Antibody Fv variants against a BON domain-containing protein

A phenylalanine in a loop of the target, a BON domain-containing protein, is the landmark of this site, touched by both chains of the starting antibody Fv. Around it lie a helix bearing a tyrosine and acidic side chains, and strands with both polar and nonpolar residues. All structures here are modelled, and the effects on binding are computed estimates that have not been tested by experiment.

Target sequence: MYMPWPLPDENWFADTSRQPEPDHEDLRLEALVAQRLSIDWTTRRQQITVAVQNRVVILAGVVSNANARQVAADLAYDVPGVFDICNTLRLSGPRRSHR

Starting design: VH: QVQLVQSGAEVKKPGSSVKVSCKASGYTFTKYRISWVRQAPGQGLEYLGYIKPKNGFTNYNEKFKGRVTITADKSTSTAYMELSSLRSEDTAVYYCARGQGPTDDSFSFAVWGQGTMVTVSS VL: DVVMTQSPLSLPVTLGQPASISCRSSQSLVLKVGVTRLNWFQQRPGQSPRRLIYKASDRDSGVPDRFSGSGSGTDFTLKISRVEAEDVGVYYCMQNFSGRGTFGQGTKLEIK

The predicted pose of the binder on its target:
């Protein structure tokens, strides 16, 4: 766990960054989801960032197609302890491919 | 079309148990959680718990102190909620509900059953 | 648990006039990527609840555009731009930010 010190009064928000202790279950779920995404044919080549907050799996990044976006959410949802999905994955544009 | 059809009204004595069914149709049952919510007469909505039918994972509102059990039968696409050690304050309409879908926002209760009235009286 | 507090609890409104319902949460409902986990439901007399709004402001399919949701952090508002007779019922906010959803107490909307 990382926590900045100290724990001052309520008016210090502008001066410091304080993050809650990472939940061991959230870290476990994050690892399980990331593993599933790395194995699956549809998602393994995609640049997907996985985070978990309050058992909600947050999927972020840009994927190449709508099916990859959907499969990533399905794989995350199937992990037993996952409460819900927050899917912020965006599709790459229809623009010409770069060389 | 997606439907959740619940079992009929029940009258129970204090101290007994009730088991309400919720039959799902029009979608792949194992892809969506089923949640249970109740509403006492003239009162607001209260969350009870959910099940993910694919693997049987459950999550319960701890207010009920282990009195609630949620199960699912994949072969019949039916979820069940059992509430034990019934009290008069458990008199309520019990709803099952399903979220939008597995891609996002599955805990947002987009589809509701018709409700099952459970009356606890002596 | 996250506590959801609605106001008012009873809201008489004249047909055709706007209505506004407030919901306050005991903690921020914003995930670290900026997505808000707040929902609004409508329950007409004798019916099951129906979802109206999710993610604080996204209208569910088939919900008339006279319904709108707004707010950030801990303070949320459901607005009806012109109340119709069919809008009578109880409105609930609900959070899906934590692993255990909670509802507000409900706001009963009535026609004067």
């Amino acid at each position: 766990m990382y926590m900045p010190w100290p724990l001052p009064d309520e008016n210090w928000f502008a001066d410091t960054s304080r993050q809650p202790e990472p939940d061991h279950e959230d870290l476990r779920l994050e690892a399980l989801v990331a593993q599933r995404l790395s194995i699956d044919w549809t998602t393994r080549r995609q640049q997907i960032t996985v985070a978990v907050q309050n058992r909600v799996v947050i999927l972020a990044g840009v994927v190449s197609n709508a099916n990859a976006r959907q499969v990533a959410a399905d794989l995350a949802y199937d992990v037993p302890g996952v409460f819900d999905i927050c899917n912020t994955l965006r599709l790459s544009g229809p623009r010409r491919s770069h060389r | 079309q997606v439907q959740l059809v619940q079992s009929g009204a029940e009258v129970k004595k204090p101290g007994s148990s009730v088991k309400v069914s919720c039959k799902a149709s029009g979608y792949t049952f194992t892809k969506y959680r089923i949640s249970w919510v109740r509403q006492a007469p003239g009162q607001g909505l209260e969350y009870l718990g959910y099940i993910k039918p694919k693997n049987g994972f459950t999550n319960y509102n701890e207010k009920f102190k282990g009195r609630v059990t949620i199960t699912a039968d994949k072969s019949t696409s039916t979820a069940y909620m059992e509430l034990s050690s019934l009290r008069s304050e458990d008199t309520a309409v019990y709803y099952c509900a399903r979220g939008q879908g597995p891609t996002d926002d599955s805990f947002s209760f987009a589809v509701w059953g018709q409700g099952t009235m459970v009356t606890v009286s002596s | 648990d996250v506590v959801m507090t609605q106001s008012p609890l009873s809201l008489p409104v004249t047909l055709g006039q706007p209505a506004s319902i407030s919901c306050r949460s005991s903690q921020s409902l914003v995930l670290k990527v900026g997505v808000t986990r707040l929902n609004w439901f409508q329950q007409r007399p004798g019916q099951s609840p129906r979802r109206l709004i999710y993610k604080a402001s996204d209208r569910d399919s088939g919900v008339p555009d006279r319904f709108s949701g707004s707010g950030s952090g801990t303070d949320f508002t459901l607005k009806i731009s012109r109340v119709e007779a069919e809008d009578v019922g109880v409105y609930y906010c609900m959070q899906n930010f934590s692993g255990r959803g909670t509802f507000g107490q409900g706001t009963k909307l009535e026609i004067k």

Binder residues carry H: for the heavy chain or L: for the light chain, and target residues have no prefix. Numbering runs sequentially along each chain rather than by an antibody scheme. Each trial is compared with the baseline, the best design so far.

Trial 1 makes H:Lys31Ile, and the binder shows no predicted change in affinity from the baseline. In CDR-H1, the lysine forms a salt bridge with Asp74 on the target's helix, whereas isoleucine only grazes Tyr77. The bridge appears dispensable, and the baseline stays.

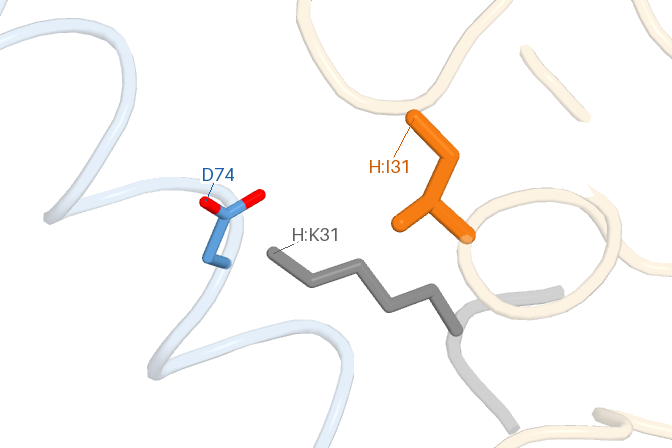
H:Lys31Ile beside target Asp74, with the old side chain in gray, the new one in orange and the target in blue. In every panel, a dashed line is a polar contact in that particular model; the discussion ignores those that don't recur across predictions.

Trial 2 assesses L:Phe97Ile. Predicted verdict: neutral. The CDR-L3 ring rests on Asn54, while isoleucine just brushes Asn54 and Val56. Elsewhere the heavy chain gains contact with Phe83 and loses both hydrogen bonds and a like-charge approach to Asp84, changes that may cancel. The edit is not kept.

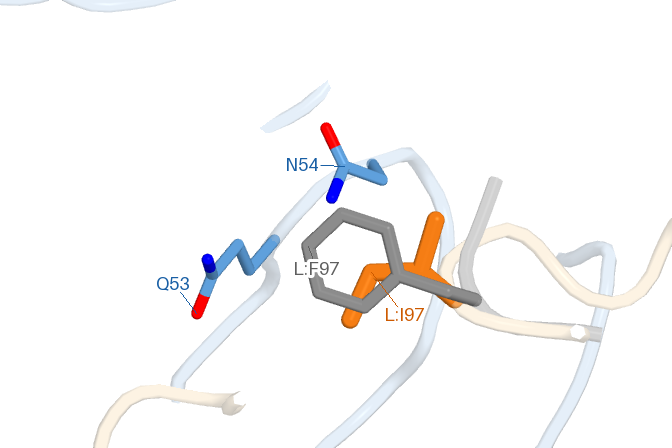
L:Phe97Ile with target Gln53 and Asn54.

Trial 3 enters H:Asp104Tyr, and the computed effect on binding is neutral. This CDR-H3 aspartate skims Ile85, Cys86 and Asn87, and tyrosine skims only Asn87. Neither seems engaged enough to matter, and aspartate stays.

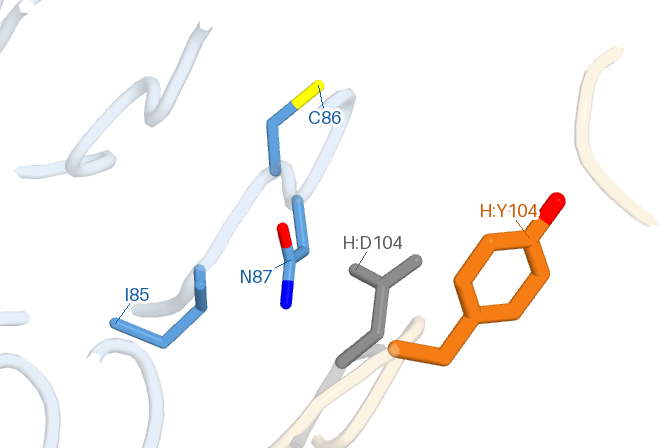
H:Asp104Tyr near target Ile85, Cys86 and Asn87.

Should L:Leu31Ser be made, as in trial 4, recognition of the target is expected to deteriorate. The CDR-L1 leucine lies against Gln53, Ile58 and Cys86 on the strands, but serine hardly reaches Gln53 and Ile58. Packing around Phe83 also shifts, and L:Phe97 comes off Asn54. A small polar side chain probably covers this largely nonpolar patch poorly. Leucine is retained.

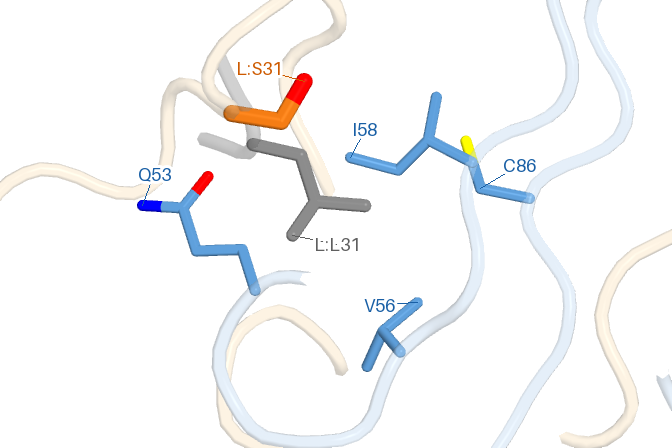
L:Leu31Ser facing target Gln53, Val56, Ile58 and Cys86.

Trial 5 assesses the variant with H:Thr103Ile, H:Phe107Glu and L:Asn96Ser, which is predicted to bind about as strongly as the baseline. H:Thr103 gives up its contact with Gln70, H:Phe107 its packing on Phe83 and Asp84 and its backbone hydrogen bond to Asp84, and L:Asn96 its packing on Phe83. The replacements touch the target faintly at most, so the contacts do not explain the tolerance. None is kept.

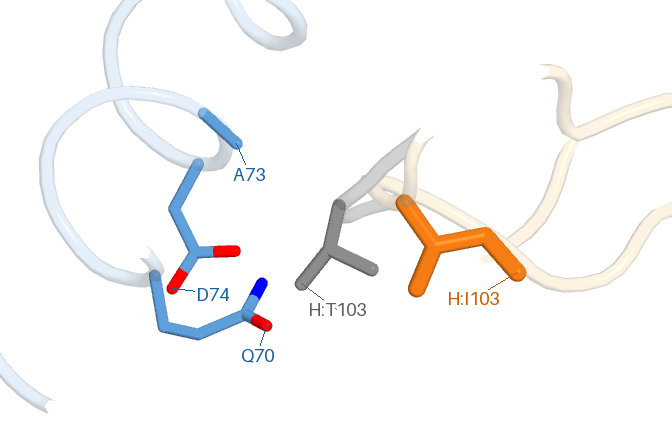
H:Thr103Ile with target Gln70, Ala73 and Asp74.

What L:Val35Ile does to modelled binding in trial 6 is essentially nothing. Both side chains sit against Cys86 from CDR-L1, and the extra carbon finds no new partner. Valine stays.

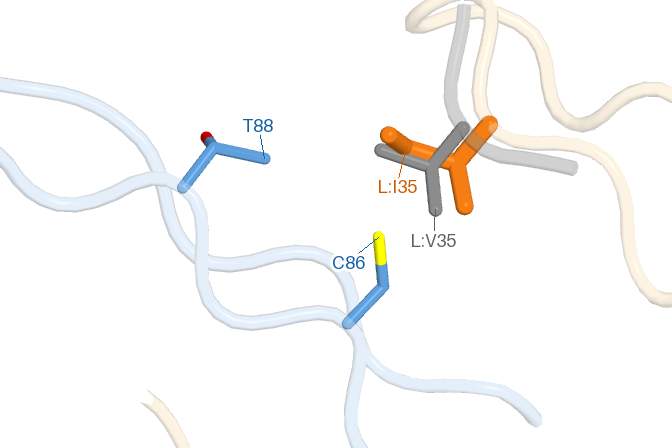
L:Val35Ile beside target Cys86 and Thr88.

In trial 7, the binder carrying H:Lys31Leu, H:Arg33Glu and H:Phe107Ile shows a predicted loss of affinity against the baseline. H:Arg33 in CDR-H1 hydrogen-bonds with Tyr77 and the backbone of Phe83, and also packs against Phe83. Glutamate leans on Tyr77 and brings a negative charge close to Asp84. The other edits remove the Asp74 salt bridge and the contacts of H:Phe107. Since those positions tolerate other edits in trials 1 and 5, the charge reversal is the likeliest cause, though it is not isolated. All are dropped.

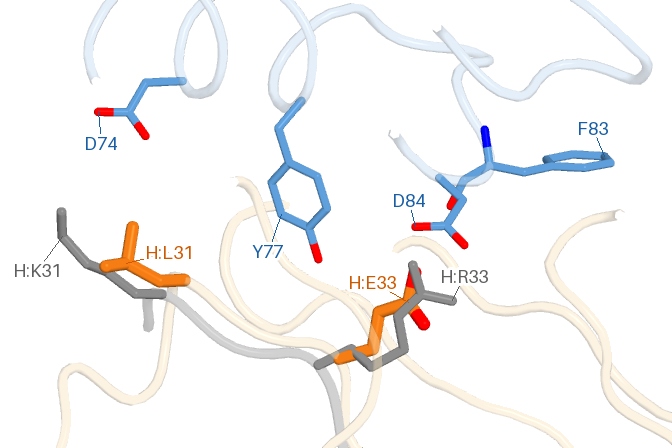
H:Arg33Glu and H:Lys31Leu with target Asp74, Tyr77, Phe83 and Asp84, the old binder laid onto the new pose.

Trial 8 assesses L:Gly99Pro. Predicted verdict: gain. Glycine in CDR-L3 has only glancing contact with Asn54 and Phe83, while proline packs against Asn54, Arg55 and Phe83. Its ring plausibly fills space between these target loops and stiffens CDR-L3, outweighing a lost backbone hydrogen bond from H:Phe107 to Asp84. This variant becomes the baseline.

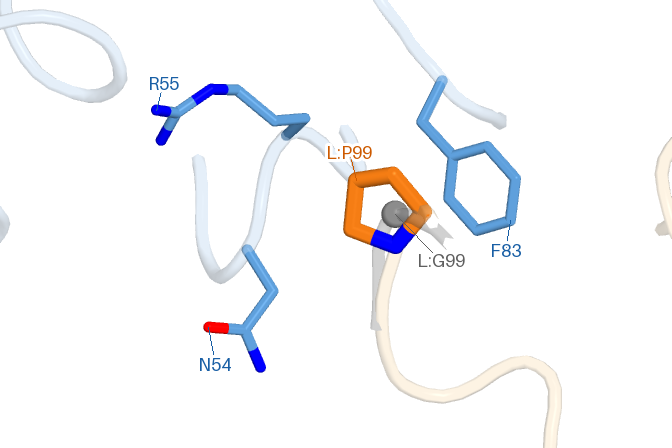
L:Gly99Pro among target Asn54, Arg55 and Phe83.

Trial 9 enters H:Asn55Asp, and the computed effect on binding is favorable. The CDR-H2 asparagine rests on Pro80 in the current baseline, as does the aspartate, while H:Ser106 loses a hydrogen bond to Asp84. These contacts do not account for the gain. The edit is carried forward.

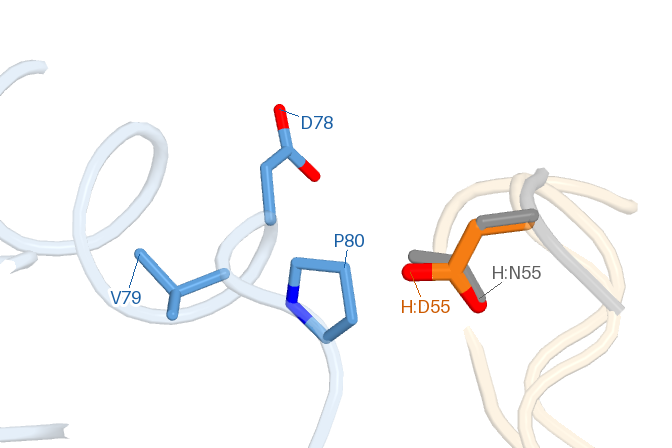
H:Asn55Asp near target Asp78, Val79 and Pro80.

Should H:Phe57Asp be made, as in trial 10, recognition is expected to continue unaltered. The CDR-H2 ring covers Pro80 and Gly81. Aspartate instead hydrogen-bonds to the backbone of Gly81, and H:Asp55 loses its packing on Pro80. The trade seems about even, and the baseline stays.

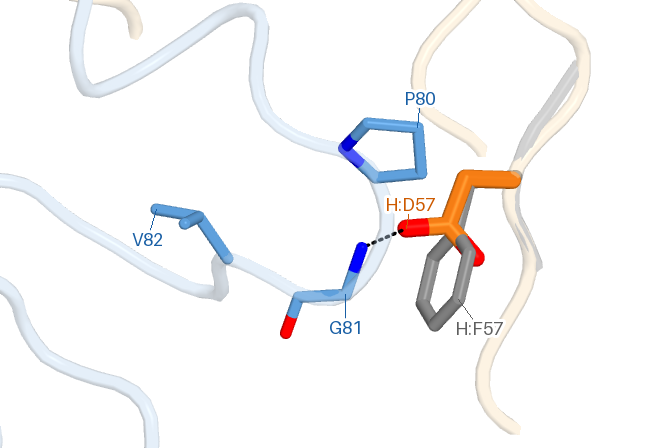
H:Phe57Asp with target Pro80, Gly81 and Val82, the old binder laid onto the new pose.

Trial 11 examines the H:Pro102Thr variant, which is predicted to bind as strongly as the baseline. Both residues press on Ala73, Asp74 and Tyr77 from CDR-H3. Threonine adds hydrogen bonds with Gln70 and Asp74, which may only replace bonds to water. Proline stays.

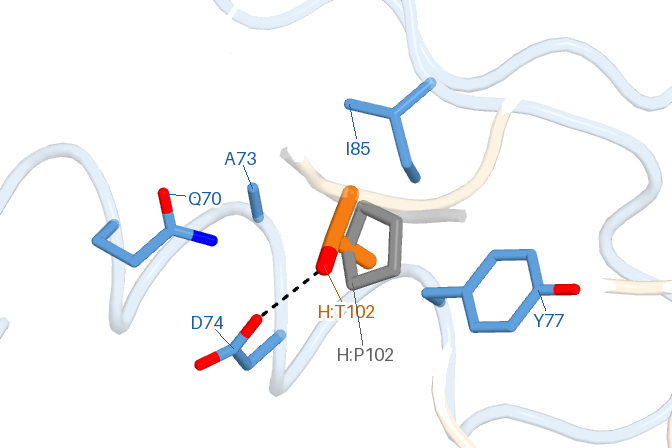
H:Pro102Thr with target Gln70, Ala73, Asp74, Tyr77 and Ile85.

What H:Phe57Ser does to predicted binding in trial 12 is next to nothing. Serine gives up the packing on Pro80 and Gly81 and makes no lasting contact of its own, suggesting that the ring contributes little. The edit is not adopted.

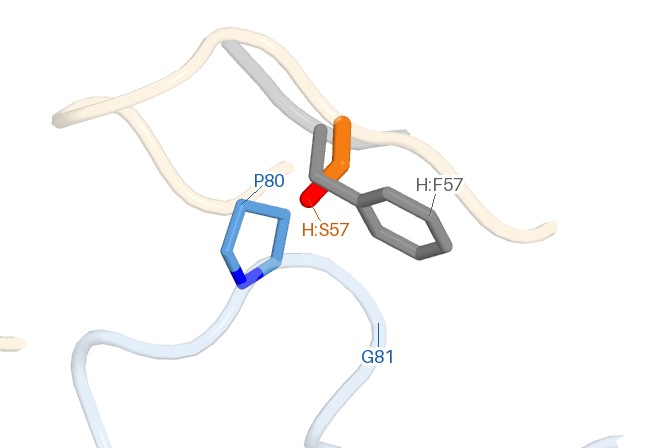
H:Phe57Ser beside target Pro80 and Gly81.

In trial 13, the binder carrying H:Tyr32Phe shows no change in computed affinity from the baseline. Either CDR-H1 ring merely brushes Tyr77, so the hydroxyl appears unimportant. Tyrosine stays.

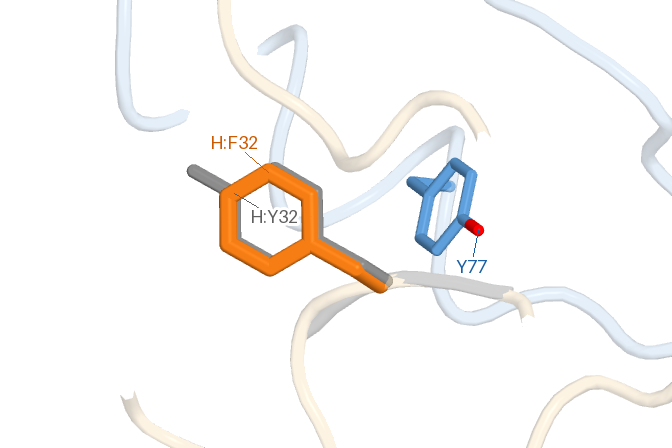
H:Tyr32Phe next to target Tyr77.

Trial 14 assesses H:Phe57Asp, L:Ser98Thr and L:Gly101Ile together. Predicted verdict: gain. H:Asp57 again trades packing for a hydrogen bond to the Gly81 backbone, and L:Thr98 skims Asn54 and Phe83 as serine does. L:Ile101 packs against Phe83, where glycine has no stable contact. Meanwhile H:Asp55 and L:Phe97 lose their packing on Pro80 and Asn54, respectively. Because H:Phe57Asp alone is neutral, added nonpolar cover on Phe83 is a plausible explanation, but neither light-chain edit is tested separately. All three enter the baseline.

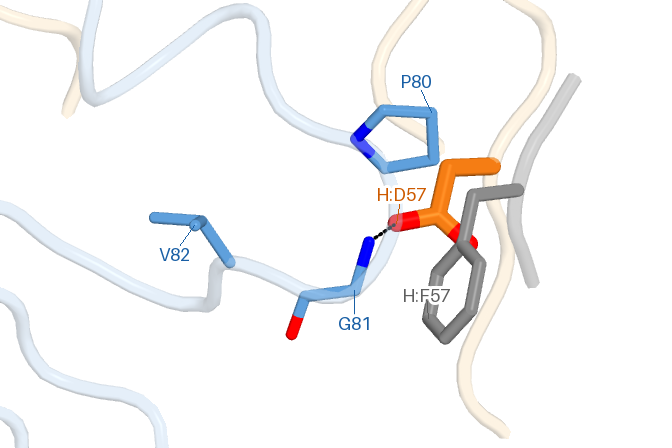
H:Phe57Asp with target Pro80, Gly81 and Val82.

Trial 15 enters H:Tyr32Trp, H:Asp57Glu and L:Arg37Glu, and the modelled effect on binding is unfavorable. The heavy-chain edits preserve the light touch on Tyr77 and the bond to Gly81. In CDR-L1, however, L:Arg37 packs against Asp84 and forms a salt bridge with it, whereas glutamate sets like charges side by side. That reversal probably drives the loss, though the edits are not separated. The baseline stays.

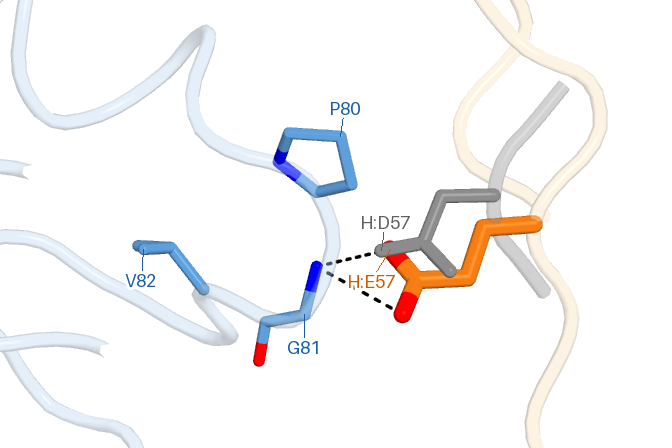
H:Asp57Glu near target Pro80, Gly81 and Val82.

Should H:Lys31Asp, L:Thr98Phe and L:Pro99Ile be made, as in trial 16, recognition is expected to deteriorate. H:Lys31 and its replacement both sit at the fringe of the interface. L:Phe98 gains packing on Asn54, but L:Ile99 keeps only Phe83 of the proline's partners, releasing Asn54 and Arg55. Hydrogen bonds from H:Asp57 to Gly81 and from L:Phe97 to Asn54 also disappear. A cost for removing proline would fit trial 8, although the other edits may contribute. None is kept.

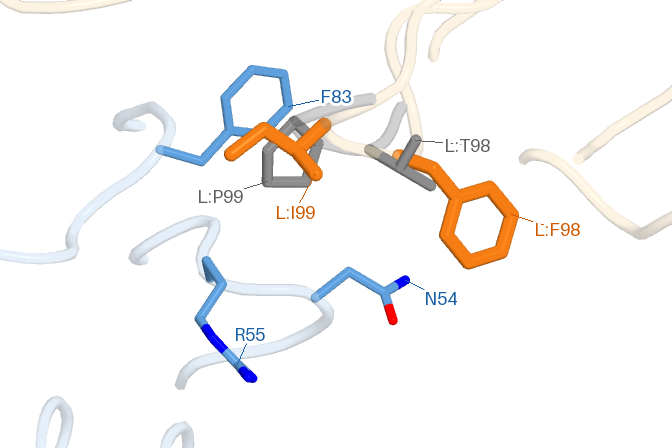
L:Pro99Ile and L:Thr98Phe with target Asn54, Arg55 and Phe83.

Trial 17 examines the H:Asp55Asn variant, which is predicted to bind less strongly than the baseline. Aspartate now only grazes Asp78 and Pro80, while asparagine hydrogen-bonds to the backbone of Asp78. The result agrees with trial 9, and again the contacts do not explain it. Aspartate stays.

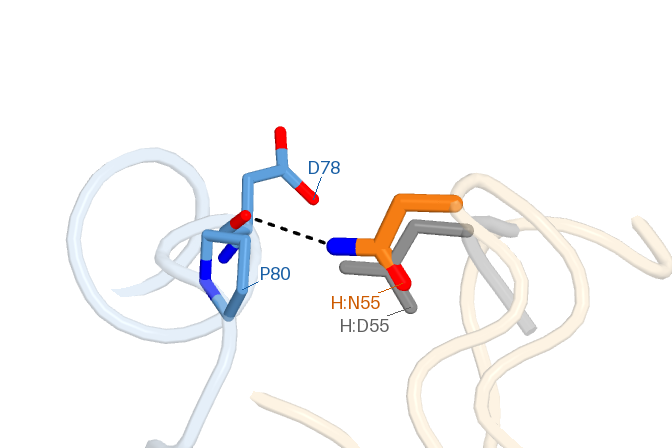
H:Asp55Asn beside target Asp78 and Pro80.

What H:Lys54Arg, L:Leu31Val and L:Arg37Ile do to predicted binding in trial 18 is reduce it sharply. H:Arg54 keeps the lysine's packing and salt bridge with Asp78. The shorter L:Val31 holds Ile58 but lets go of Gln53 and Cys86, and L:Ile37 abandons Asp84, scarcely reaching Val56. Elsewhere L:Asn96 gains packing on Phe83 and H:Asp57 loses its bond to Gly81. The light-chain losses echo trials 4 and 15 and may add up, but their shares are unknown. The edits are dropped.

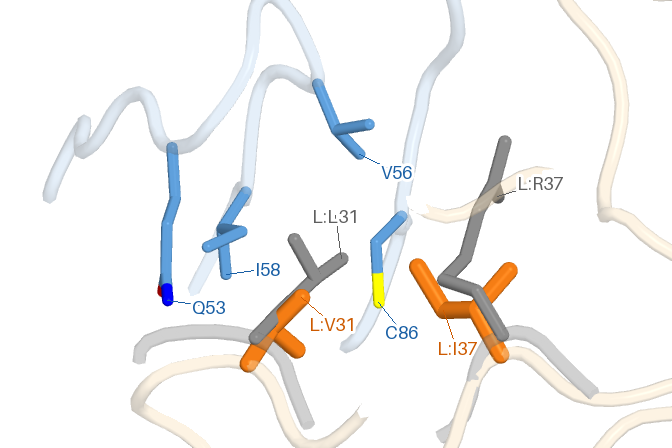
L:Leu31Val and L:Arg37Ile with target Gln53, Val56, Ile58 and Cys86, the old binder laid onto the new pose.

The best design overall is the trial 14 variant, which is predicted to bind far better than the start. It carries H:Asn55Asp, H:Phe57Asp, L:Ser98Thr, L:Gly99Pro and L:Gly101Ile.

Final design: VH: QVQLVQSGAEVKKPGSSVKVSCKASGYTFTKYRISWVRQAPGQGLEYLGYIKPKDGDTNYNEKFKGRVTITADKSTSTAYMELSSLRSEDTAVYYCARGQGPTDDSFSFAVWGQGTMVTVSS VL: DVVMTQSPLSLPVTLGQPASISCRSSQSLVLKVGVTRLNWFQQRPGQSPRRLIYKASDRDSGVPDRFSGSGSGTDFTLKISRVEAEDVGVYYCMQNFTPRITFGQGTKLEIK

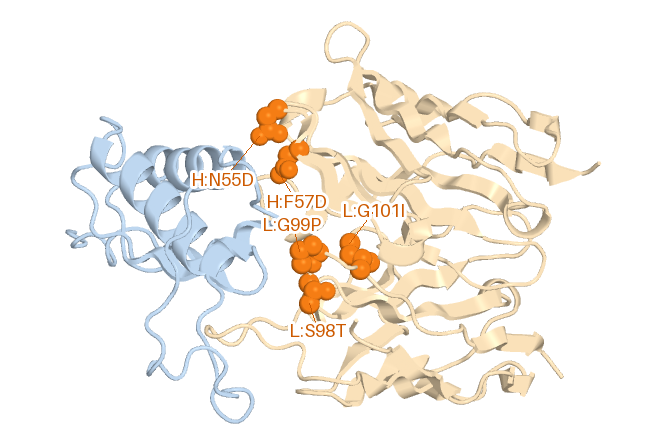
The whole final complex, with the target in pale blue, the binder in pale orange and the side chains that differ from the start as orange spheres.

The predictions favor a binder that surrounds Phe83 with packing surface and meets Asp84 with positive charge. In the final model, H:Arg33, H:Tyr50, L:Pro99 and L:Ile101 gather around Phe83, while H:Arg33 and L:Arg37 form salt bridges with Asp84. The strand patch of Gln53, Ile58 and Cys86 favors a nonpolar side chain with the reach of L:Leu31, flanked by L:Val33 and L:Val35. Single edits directly support L:Leu31, L:Pro99 and H:Asp55, the last without a clear structural reason, whereas the case for the arginines and L:Ile101 rests on combined edits.

Along the helix and the loop after it, H:Lys52 bonds to the backbones of Tyr77, Val79 and Val82, and H:Lys54 pairs with Asp78, though no trial removes either charge. The positions of H:Lys31, H:Tyr32, H:Asp57, H:Pro102, H:Asp104, L:Val35 and L:Phe97 tolerate the single edits tried, and an extra hydrogen bond is no guarantee of a predicted gain. The predictions argue against placing acidic side chains where the arginines face Asp84, shrinking the cover on the strand patch, or giving up the proline that spans Asn54, Arg55 and Phe83.